# Designing a nanobody against a molybdopterin synthase sulfur carrier subunit

The target is the molybdopterin synthase sulfur carrier subunit from Rhodanobacteraceae.

Target sequence: MIHVHLRYFASFAEATGRDAETLMIDHQDGAALFATLSARFQFRMPMARVRLAVNDHFVDWTHRLQDGDHVVFIPPVSGG

Starting nanobody, numbered sequentially along the chain: EVQLVESGGGLVQAGGSLRLSCVASGIDISTAYVAWYRQPPGNERDWVATILGDTERYADSVKGRFTVSRDNAKNTLYLQMNSLEPEDTATYYCWDSEYNIWGQGTLVTVSS

The two are predicted to dock like this:
Amino acid sequence: MIHVHLRYFASFAEATGRDAETLMIDHQDGAALFATLSARFQFRMPMARVRLAVNDHFVDWTHRLQDGDHVVFIPPVSGG
Amino acid sequence: EVQLVESGGGLVQAGGSLRLSCVASGIDISTAYVAWYRQPPGNERDWVATILGDTERYADSVKGRFTVSRDNAKNTLYLQMNSLEPEDTATYYCWDSEYNIWGQGTLVTVSS
């Protein structure tokens, strides 16, 4: 088990009803975590349109999460 | 429209094997991040296995017993489950990252 620290923005904050949380999860990559949270909170954003940031760096969705990681799902930015 | 349909579940004795299938429509699984999950009775949905390109990853509880694969010509994801244990009893789902959709699930029951 590892602890990860999530921050939620925009539609993700709306779906979860919170700005942040700490979760205890099994070892998994970022995509597995996204799917689990999508099932739990009914995220509507497809993962392919979201970027994953871990500890302030963009990473691939196959990035293996480590204990203490700070995880952010970043939705696409619409230009004006 | 995008659809995932799981099949191949059933009743099997401990030590047995099953192969699950997930047929995809409206997406191309050869380029998608796709995964198997399972939901044991009374529990939350747990990650089982993932395939993207040539990369396969497995939950620790199934490593060495389960193998994920795909057949791009049939647009189908497979989960080969060997050495099944009663603890593997669950509804098994496939999931697609491109559209963030789930199939309806296929029930696997492992009796001792």

All structures and binding effects described here are computed predictions, not measurements.

## 1. L52->F

What happens when the binder's CDR2 leucine becomes phenylalanine? The mutation is expected to enhance affinity. L52 only grazes the target's T62, whereas F52 packs against it, probably because the broad ring reaches farther over this loop residue. The binder's framework R45 also gains contact with target A39. This variant becomes the baseline.

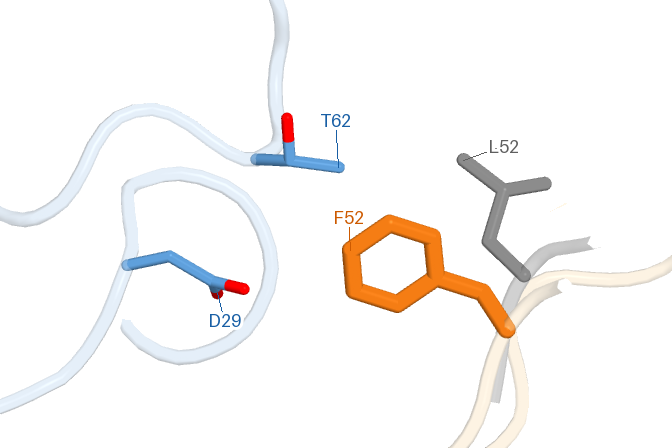
L52->F near target D29 and T62, with the old side chain in gray, the new one in orange and target residues in blue. Throughout, dashed lines are the polar contacts of just the one model drawn; some don't hold up in repeat predictions, and the text doesn't count them.

## 2. S97->F

How does phenylalanine fare at position 97 in the binder's CDR3? It is expected to hurt badly, so the baseline stays. S97 rests against the target's M47, and their backbones share a hydrogen bond. With F97, no reliable binding arrangement emerges. A ring may crowd this close approach, though size need not be the only issue.

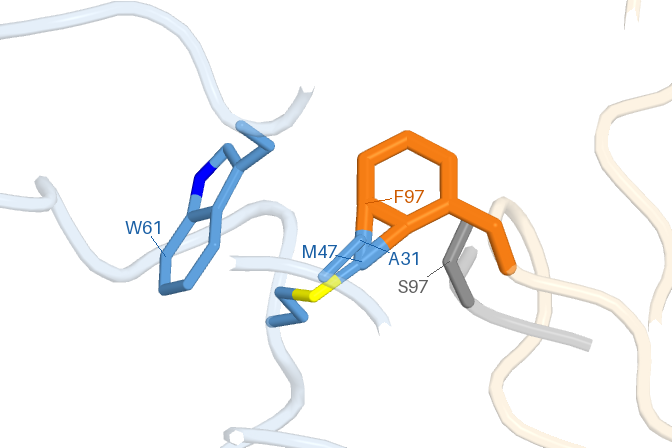
S97->F with target A31, M47 and W61.

## 3. S97->A

What about alanine at the same position? A large reduction in affinity is expected, and serine is kept. The model cannot place this variant with confidence, although alanine is small and could in principle make the same backbone bond to target M47. The serine hydroxyl may help shape CDR3, but the contacts do not show this.

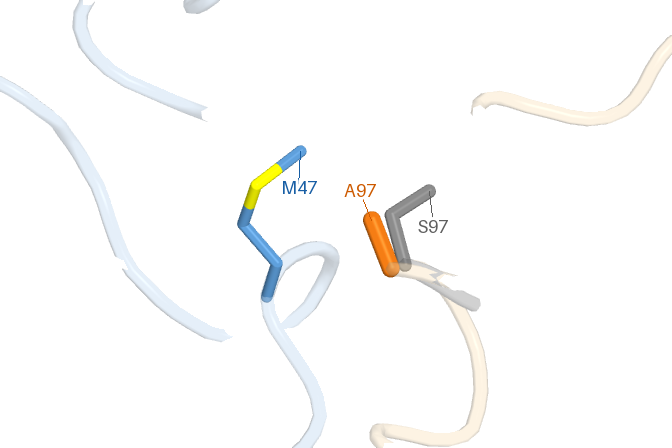
S97->A overlaid on the baseline pose, beside target M47.

## 4. Y33->R

What does arginine do in place of the binder's CDR1 tyrosine? It is expected to reduce affinity sharply and is dropped. Y33 hydrogen-bonds to the target's D29 and packs against D29, A31 and T62. Arginine could pair with the aspartate, yet no dependable complex results. A flexible, charged chain is probably a poor substitute for a flat ring with a well-placed hydroxyl.

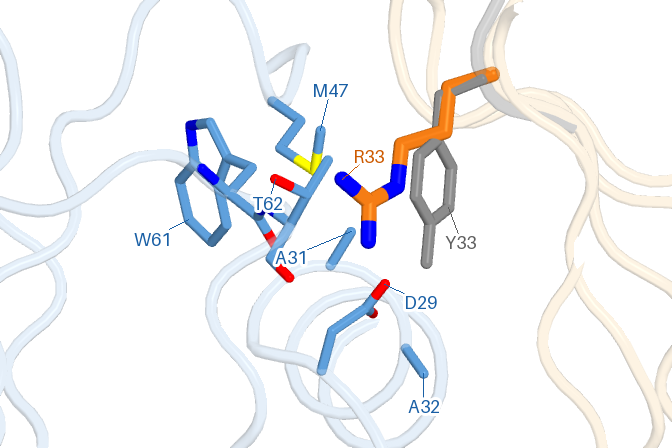
Y33->R overlaid on the baseline pose, among target D29, A31 and T62.

## 5. S97->P

How does the binder respond to proline at CDR3 position 97? This mutation is expected to hurt greatly, and the baseline holds. The binding mode becomes uncertain. Proline restricts the backbone and lacks an amide hydrogen, either of which could disturb the pairing with target M47. Like alanine and phenylalanine, it also removes the serine hydroxyl.

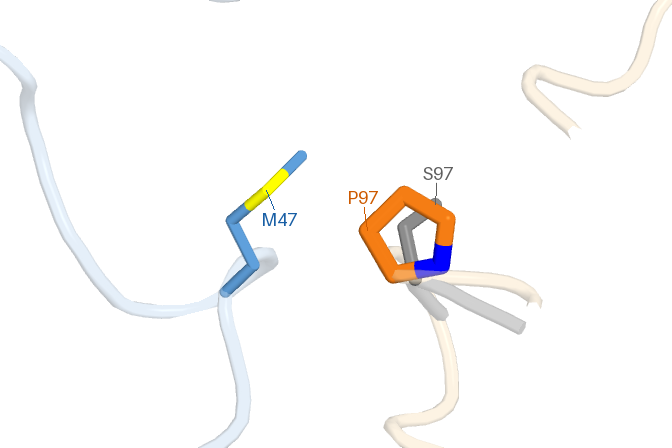
S97->P beside target M47.

## 6. Y58->K

What follows from placing lysine at position 58 in the binder's CDR2? Affinity is expected to fall steeply, so tyrosine stays. Y58 has no consistent contact with the target, yet the variant has no well-defined bound position. The contacts do not explain this, though the ring may support the nanobody's own structure next to R57.

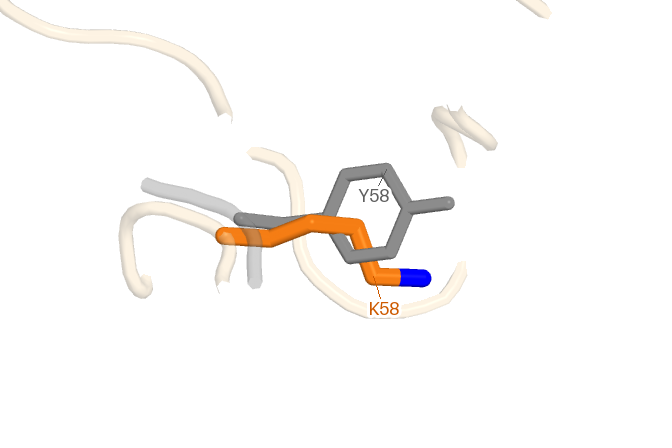
Y58->K, with no target residue close enough to be drawn.

## 7. S97->Y

How does tyrosine compare with the binder's S97? It is expected to reduce affinity heavily and is set aside. No convincing complex is predicted to replace the one in which S97 meets target M47. A hydroxyl at the end of a large ring apparently cannot stand in for one near the backbone, which suggests that the site needs both serine's compactness and its polarity.

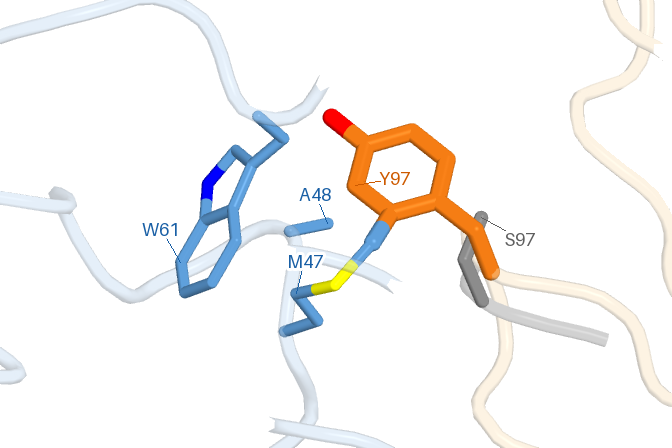
S97->Y with target M47, A48 and W61.

## 8. N100->Y

What is the effect of tyrosine at position 100 in the binder's CDR3? It is expected to hurt severely, leaving the baseline unchanged. N100 hydrogen-bonds to the target's S38 and to the backbone of F43 and M45, in the loop that follows the S38 helix. Its compact amide can both donate and accept hydrogen bonds. Tyrosine probably cannot reproduce that geometry, and the variant's placement is unresolved.

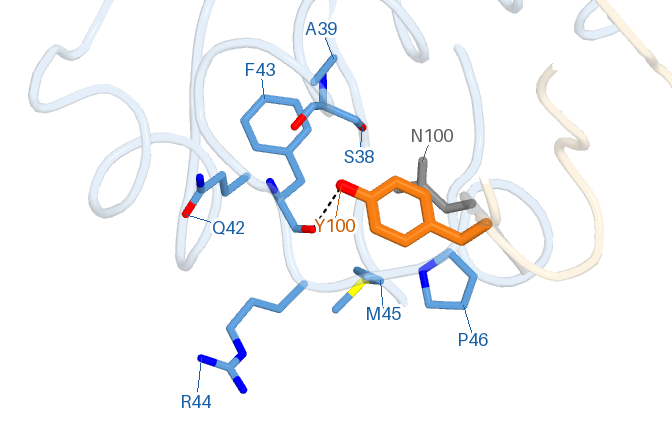
N100->Y with target S38, F43, M45 and their neighbors.

## 9. T50->S

What happens when the binder's CDR2 threonine is trimmed to serine? The change is expected to help. T50 has no lasting contact with the target, while S50 lightly brushes target D29. That touch seems too faint to explain the gain, although removing a methyl group may let nearby side chains settle better. The baseline now carries L52->F/T50->S.

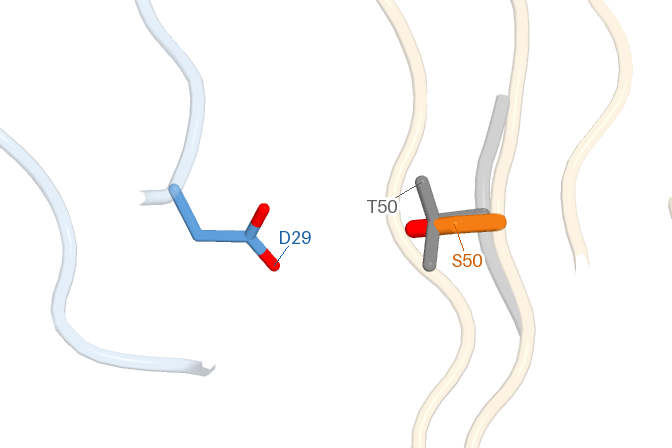
T50->S near target D29.

## 10. R57->V

How does valine perform at position 57 in the binder's CDR2? A major loss of affinity is expected, and arginine remains. R57 forms a salt bridge with target D29, hydrogen-bonds to the backbone of T62 and packs against R64, despite their shared positive charge. Valine removes the repulsion but cannot make the polar bonds, and the model finds no trustworthy fit. Those bonds likely outweigh the cost of the nearby charge.

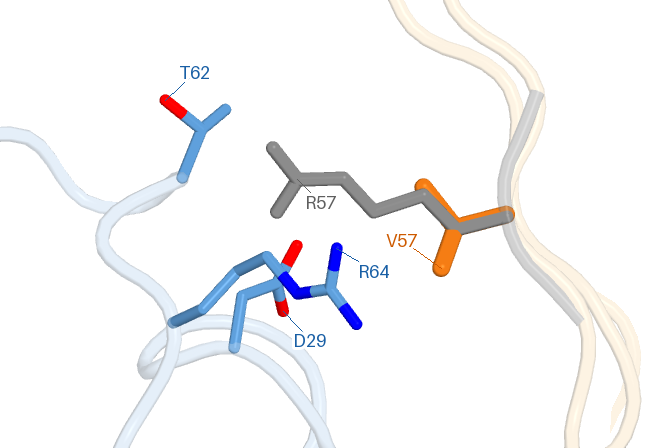
R57->V overlaid on the baseline pose, with target D29, T62 and R64.

## 11. Y33->L

What does leucine bring to the binder's CDR1 position 33? It is expected to hurt a great deal and is not adopted. L33 still packs against target A31, but the hydrogen bond to D29 and the packing on D29 and T62 disappear. A shorter, purely hydrophobic side chain seems to serve only the nonpolar part of this mixed surface.

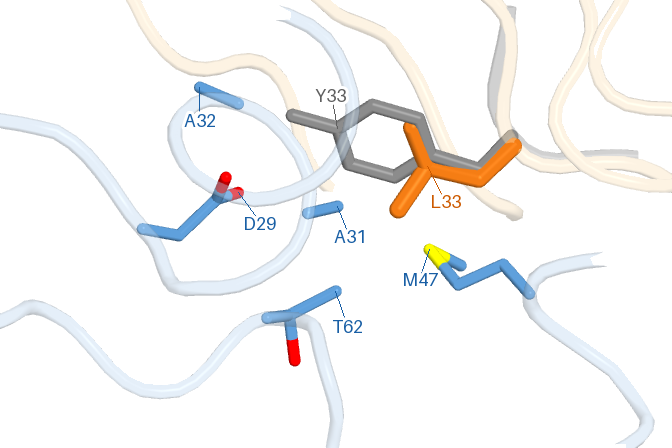
Y33->L among target D29, A31 and T62.

## 12. Y33->R

How does arginine at binder position 33 fare now that S50 is present? Again, affinity is expected to drop sharply, and Y33 stays. Tyrosine's contacts with target D29, A31 and T62 give way to an uncertain binding mode. The repeated result suggests that a charge complementary to D29 cannot replace tyrosine's shape in either background.

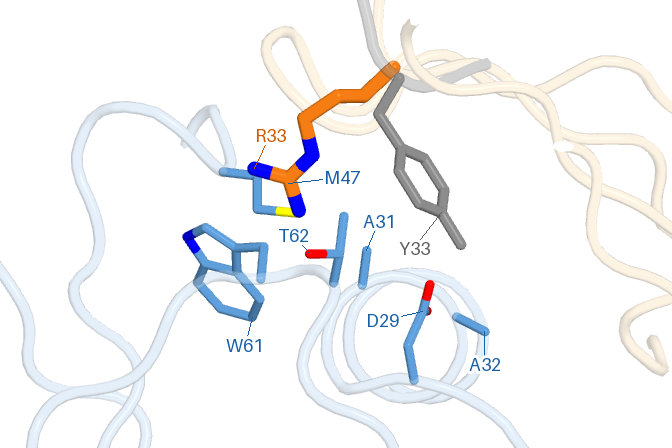
Y33->R overlaid on the S50-containing baseline pose, with target D29, A31 and T62.

## 13. F52->P

What if the binder's CDR2 position 52 takes proline? The mutation is expected to reduce affinity greatly, so phenylalanine is retained. Both F52 and P52 pack against target T62, so the contacts alone do not account for the loss. Proline may distort CDR2 or, like the original leucine, offer a less useful surface than an aromatic ring.

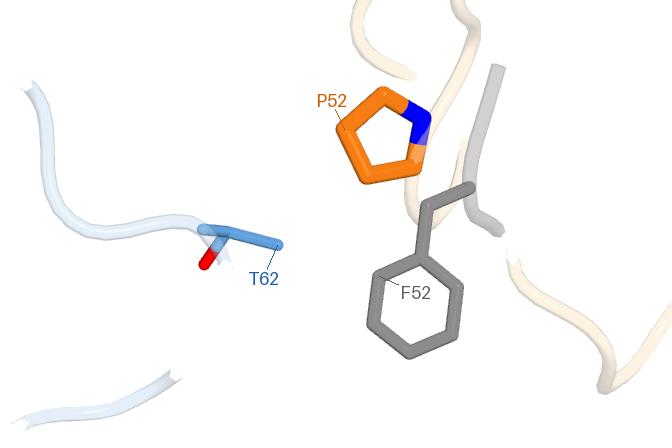
F52->P beside target T62.

## 14. N100->W

How does tryptophan behave in place of the binder's CDR3 asparagine? It is expected to hurt considerably, a large setback that leaves N100 in place. The variant cannot be positioned reliably on the target. As with tyrosine, a bulky ring probably cannot fit where the small amide reaches target S38 and the backbone of F43 and M45.

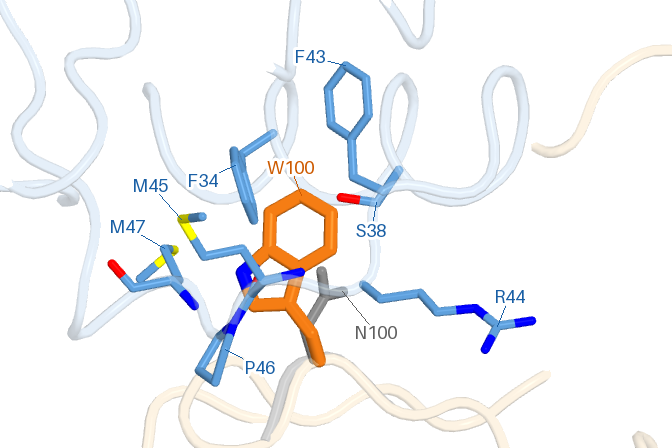
N100->W overlaid on the baseline pose, with target S38, F43, M45 and nearby residues.

## 15. Y33->W

What comes of a larger aromatic at the binder's CDR1 position 33? A steep reduction in affinity is expected, and the baseline stands. No clear bound arrangement is predicted. Tryptophan is wider than tyrosine and holds its hydrogen-bond donor elsewhere. Together with arginine and leucine, it suggests that the site needs tyrosine's particular combination of a ring against target A31 and T62 and a hydroxyl reaching D29.

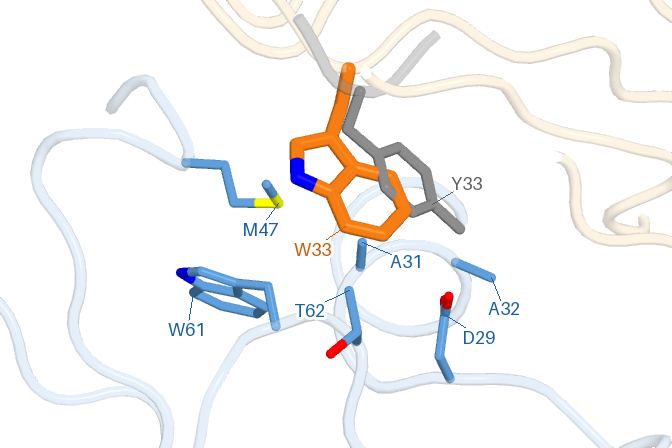
Y33->W among target D29, A31 and T62.

## 16. V34->L

What does exchanging the binder's CDR1 valine for leucine do? The mutation is expected to enhance affinity. Neither side chain holds a contact with the target, so the effect is probably indirect, perhaps through packing inside the nanobody. The binder's Y37 gains a hydrogen bond to target T36 while giving up its packing on A32. The binder's K63 also no longer sits near the like-charged target R64. Either the new bond or the eased repulsion could contribute. The baseline becomes L52->F/T50->S/V34->L.

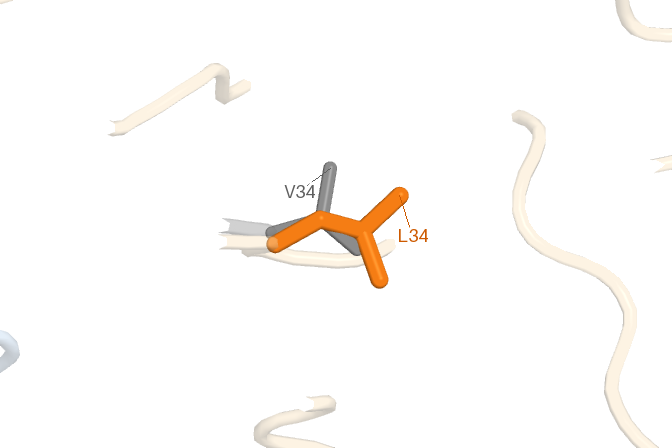
V34->L, with no target residue close enough to be drawn.

## 17. Y99->P

How does proline fare at position 99 in the binder's CDR3? It is expected to hurt badly and is discarded. Y99 only skims the target's R44 and P46, yet the model loses confidence in the whole arrangement when proline replaces it. Beyond removing the ring, proline may bend the backbone between the binder's S97 and N100, upsetting their hydrogen bonds.

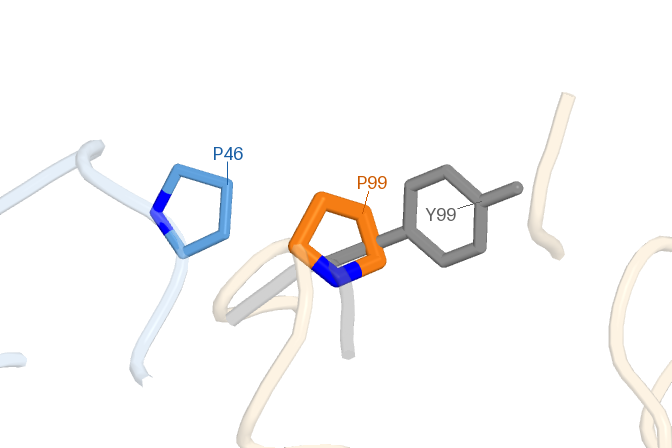
Y99->P overlaid on the baseline pose, near target P46.

## 18. Y99->L

And leucine at the same position? It is expected to reduce affinity, though less than proline, so the baseline keeps tyrosine. L99 retains a faint contact with target P46 but none with R44, and the binder's W95 stops packing against target F34. Tyrosine may help hold CDR3 in a shape that serves its neighbors, with leucine disturbing that shape less than proline does.

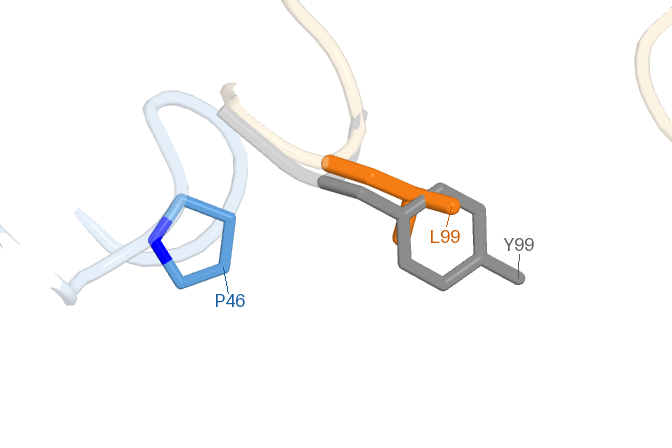
Y99->L near target P46.

## 19. R57->Y

What results from tyrosine at the binder's CDR2 position 57? The mutation is expected to hurt severely and is not kept. Y57 makes only glancing contact with target T62. The salt bridge to D29, the bond to the T62 backbone and the packing on R64 are all gone. As with valine, relief from the nearby positive charge apparently cannot repay the loss of arginine's reach and polar bonds.

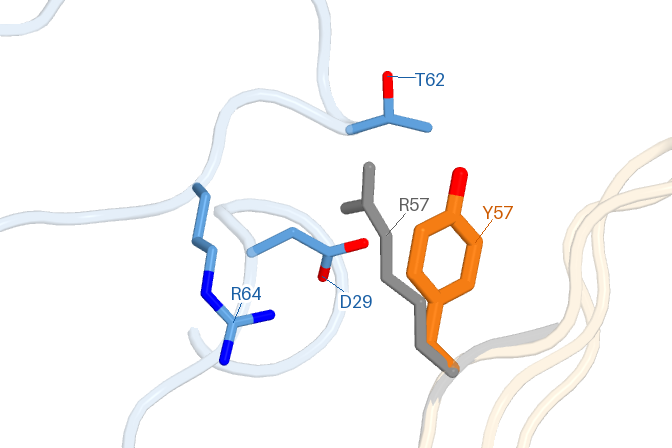
R57->Y with target D29, T62 and R64.

## The resulting design

The best design carries V34->L/T50->S/L52->F. It is expected to bind far better than the starting nanobody, and its interface is predicted with moderate confidence.

Final sequence: EVQLVESGGGLVQAGGSLRLSCVASGIDISTAYLAWYRQPPGNERDWVASIFGDTERYADSVKGRFTVSRDNAKNTLYLQMNSLEPEDTATYYCWDSEYNIWGQGTLVTVSS

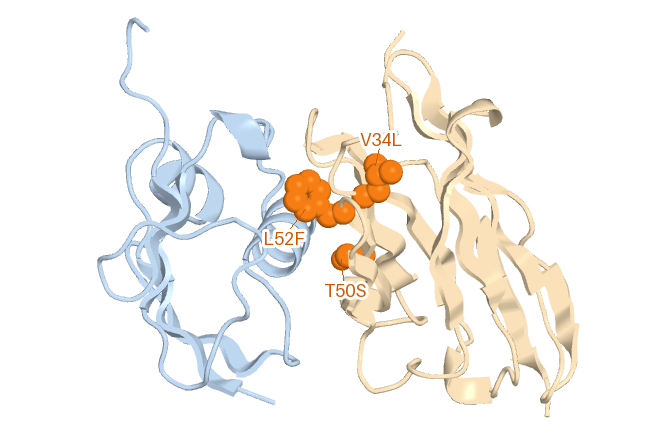
The whole final complex, with the target in pale blue, the binder in pale orange and the side chains that differ from the start as orange spheres.

## What this target wants from a binder

Around the target's D29, A31 and T62, the predictions favor a tyrosine at binder position 33 for packing and hydrogen bonding, an arginine at 57 for the salt bridge, and a phenylalanine at 52 against T62. Along the target's stretch from S38 to M47, they favor small polar CDR3 residues: serine at 97 against M47, and asparagine at 100 to reach S38 and the exposed loop backbone.

In the modelled complex, the binder's Y37, W47, W95 and W102 cover the target helix from A32 to A39, while its R45 packs on A39 and its E44 pairs with R40. These positions are not varied here, so their support comes from contacts alone.

Among residues with little or no direct contact, the predictions favor leucine at binder position 34, serine at 50 and the original tyrosines at 58 and 99. They argue against proline at 52, 97 or 99, against bulky rings at 97 or 100, and against giving up the S97 hydroxyl, the Y33 phenol or the R57 charge. The expected gains come from modest changes around these anchors that leave their hydrogen bonds intact.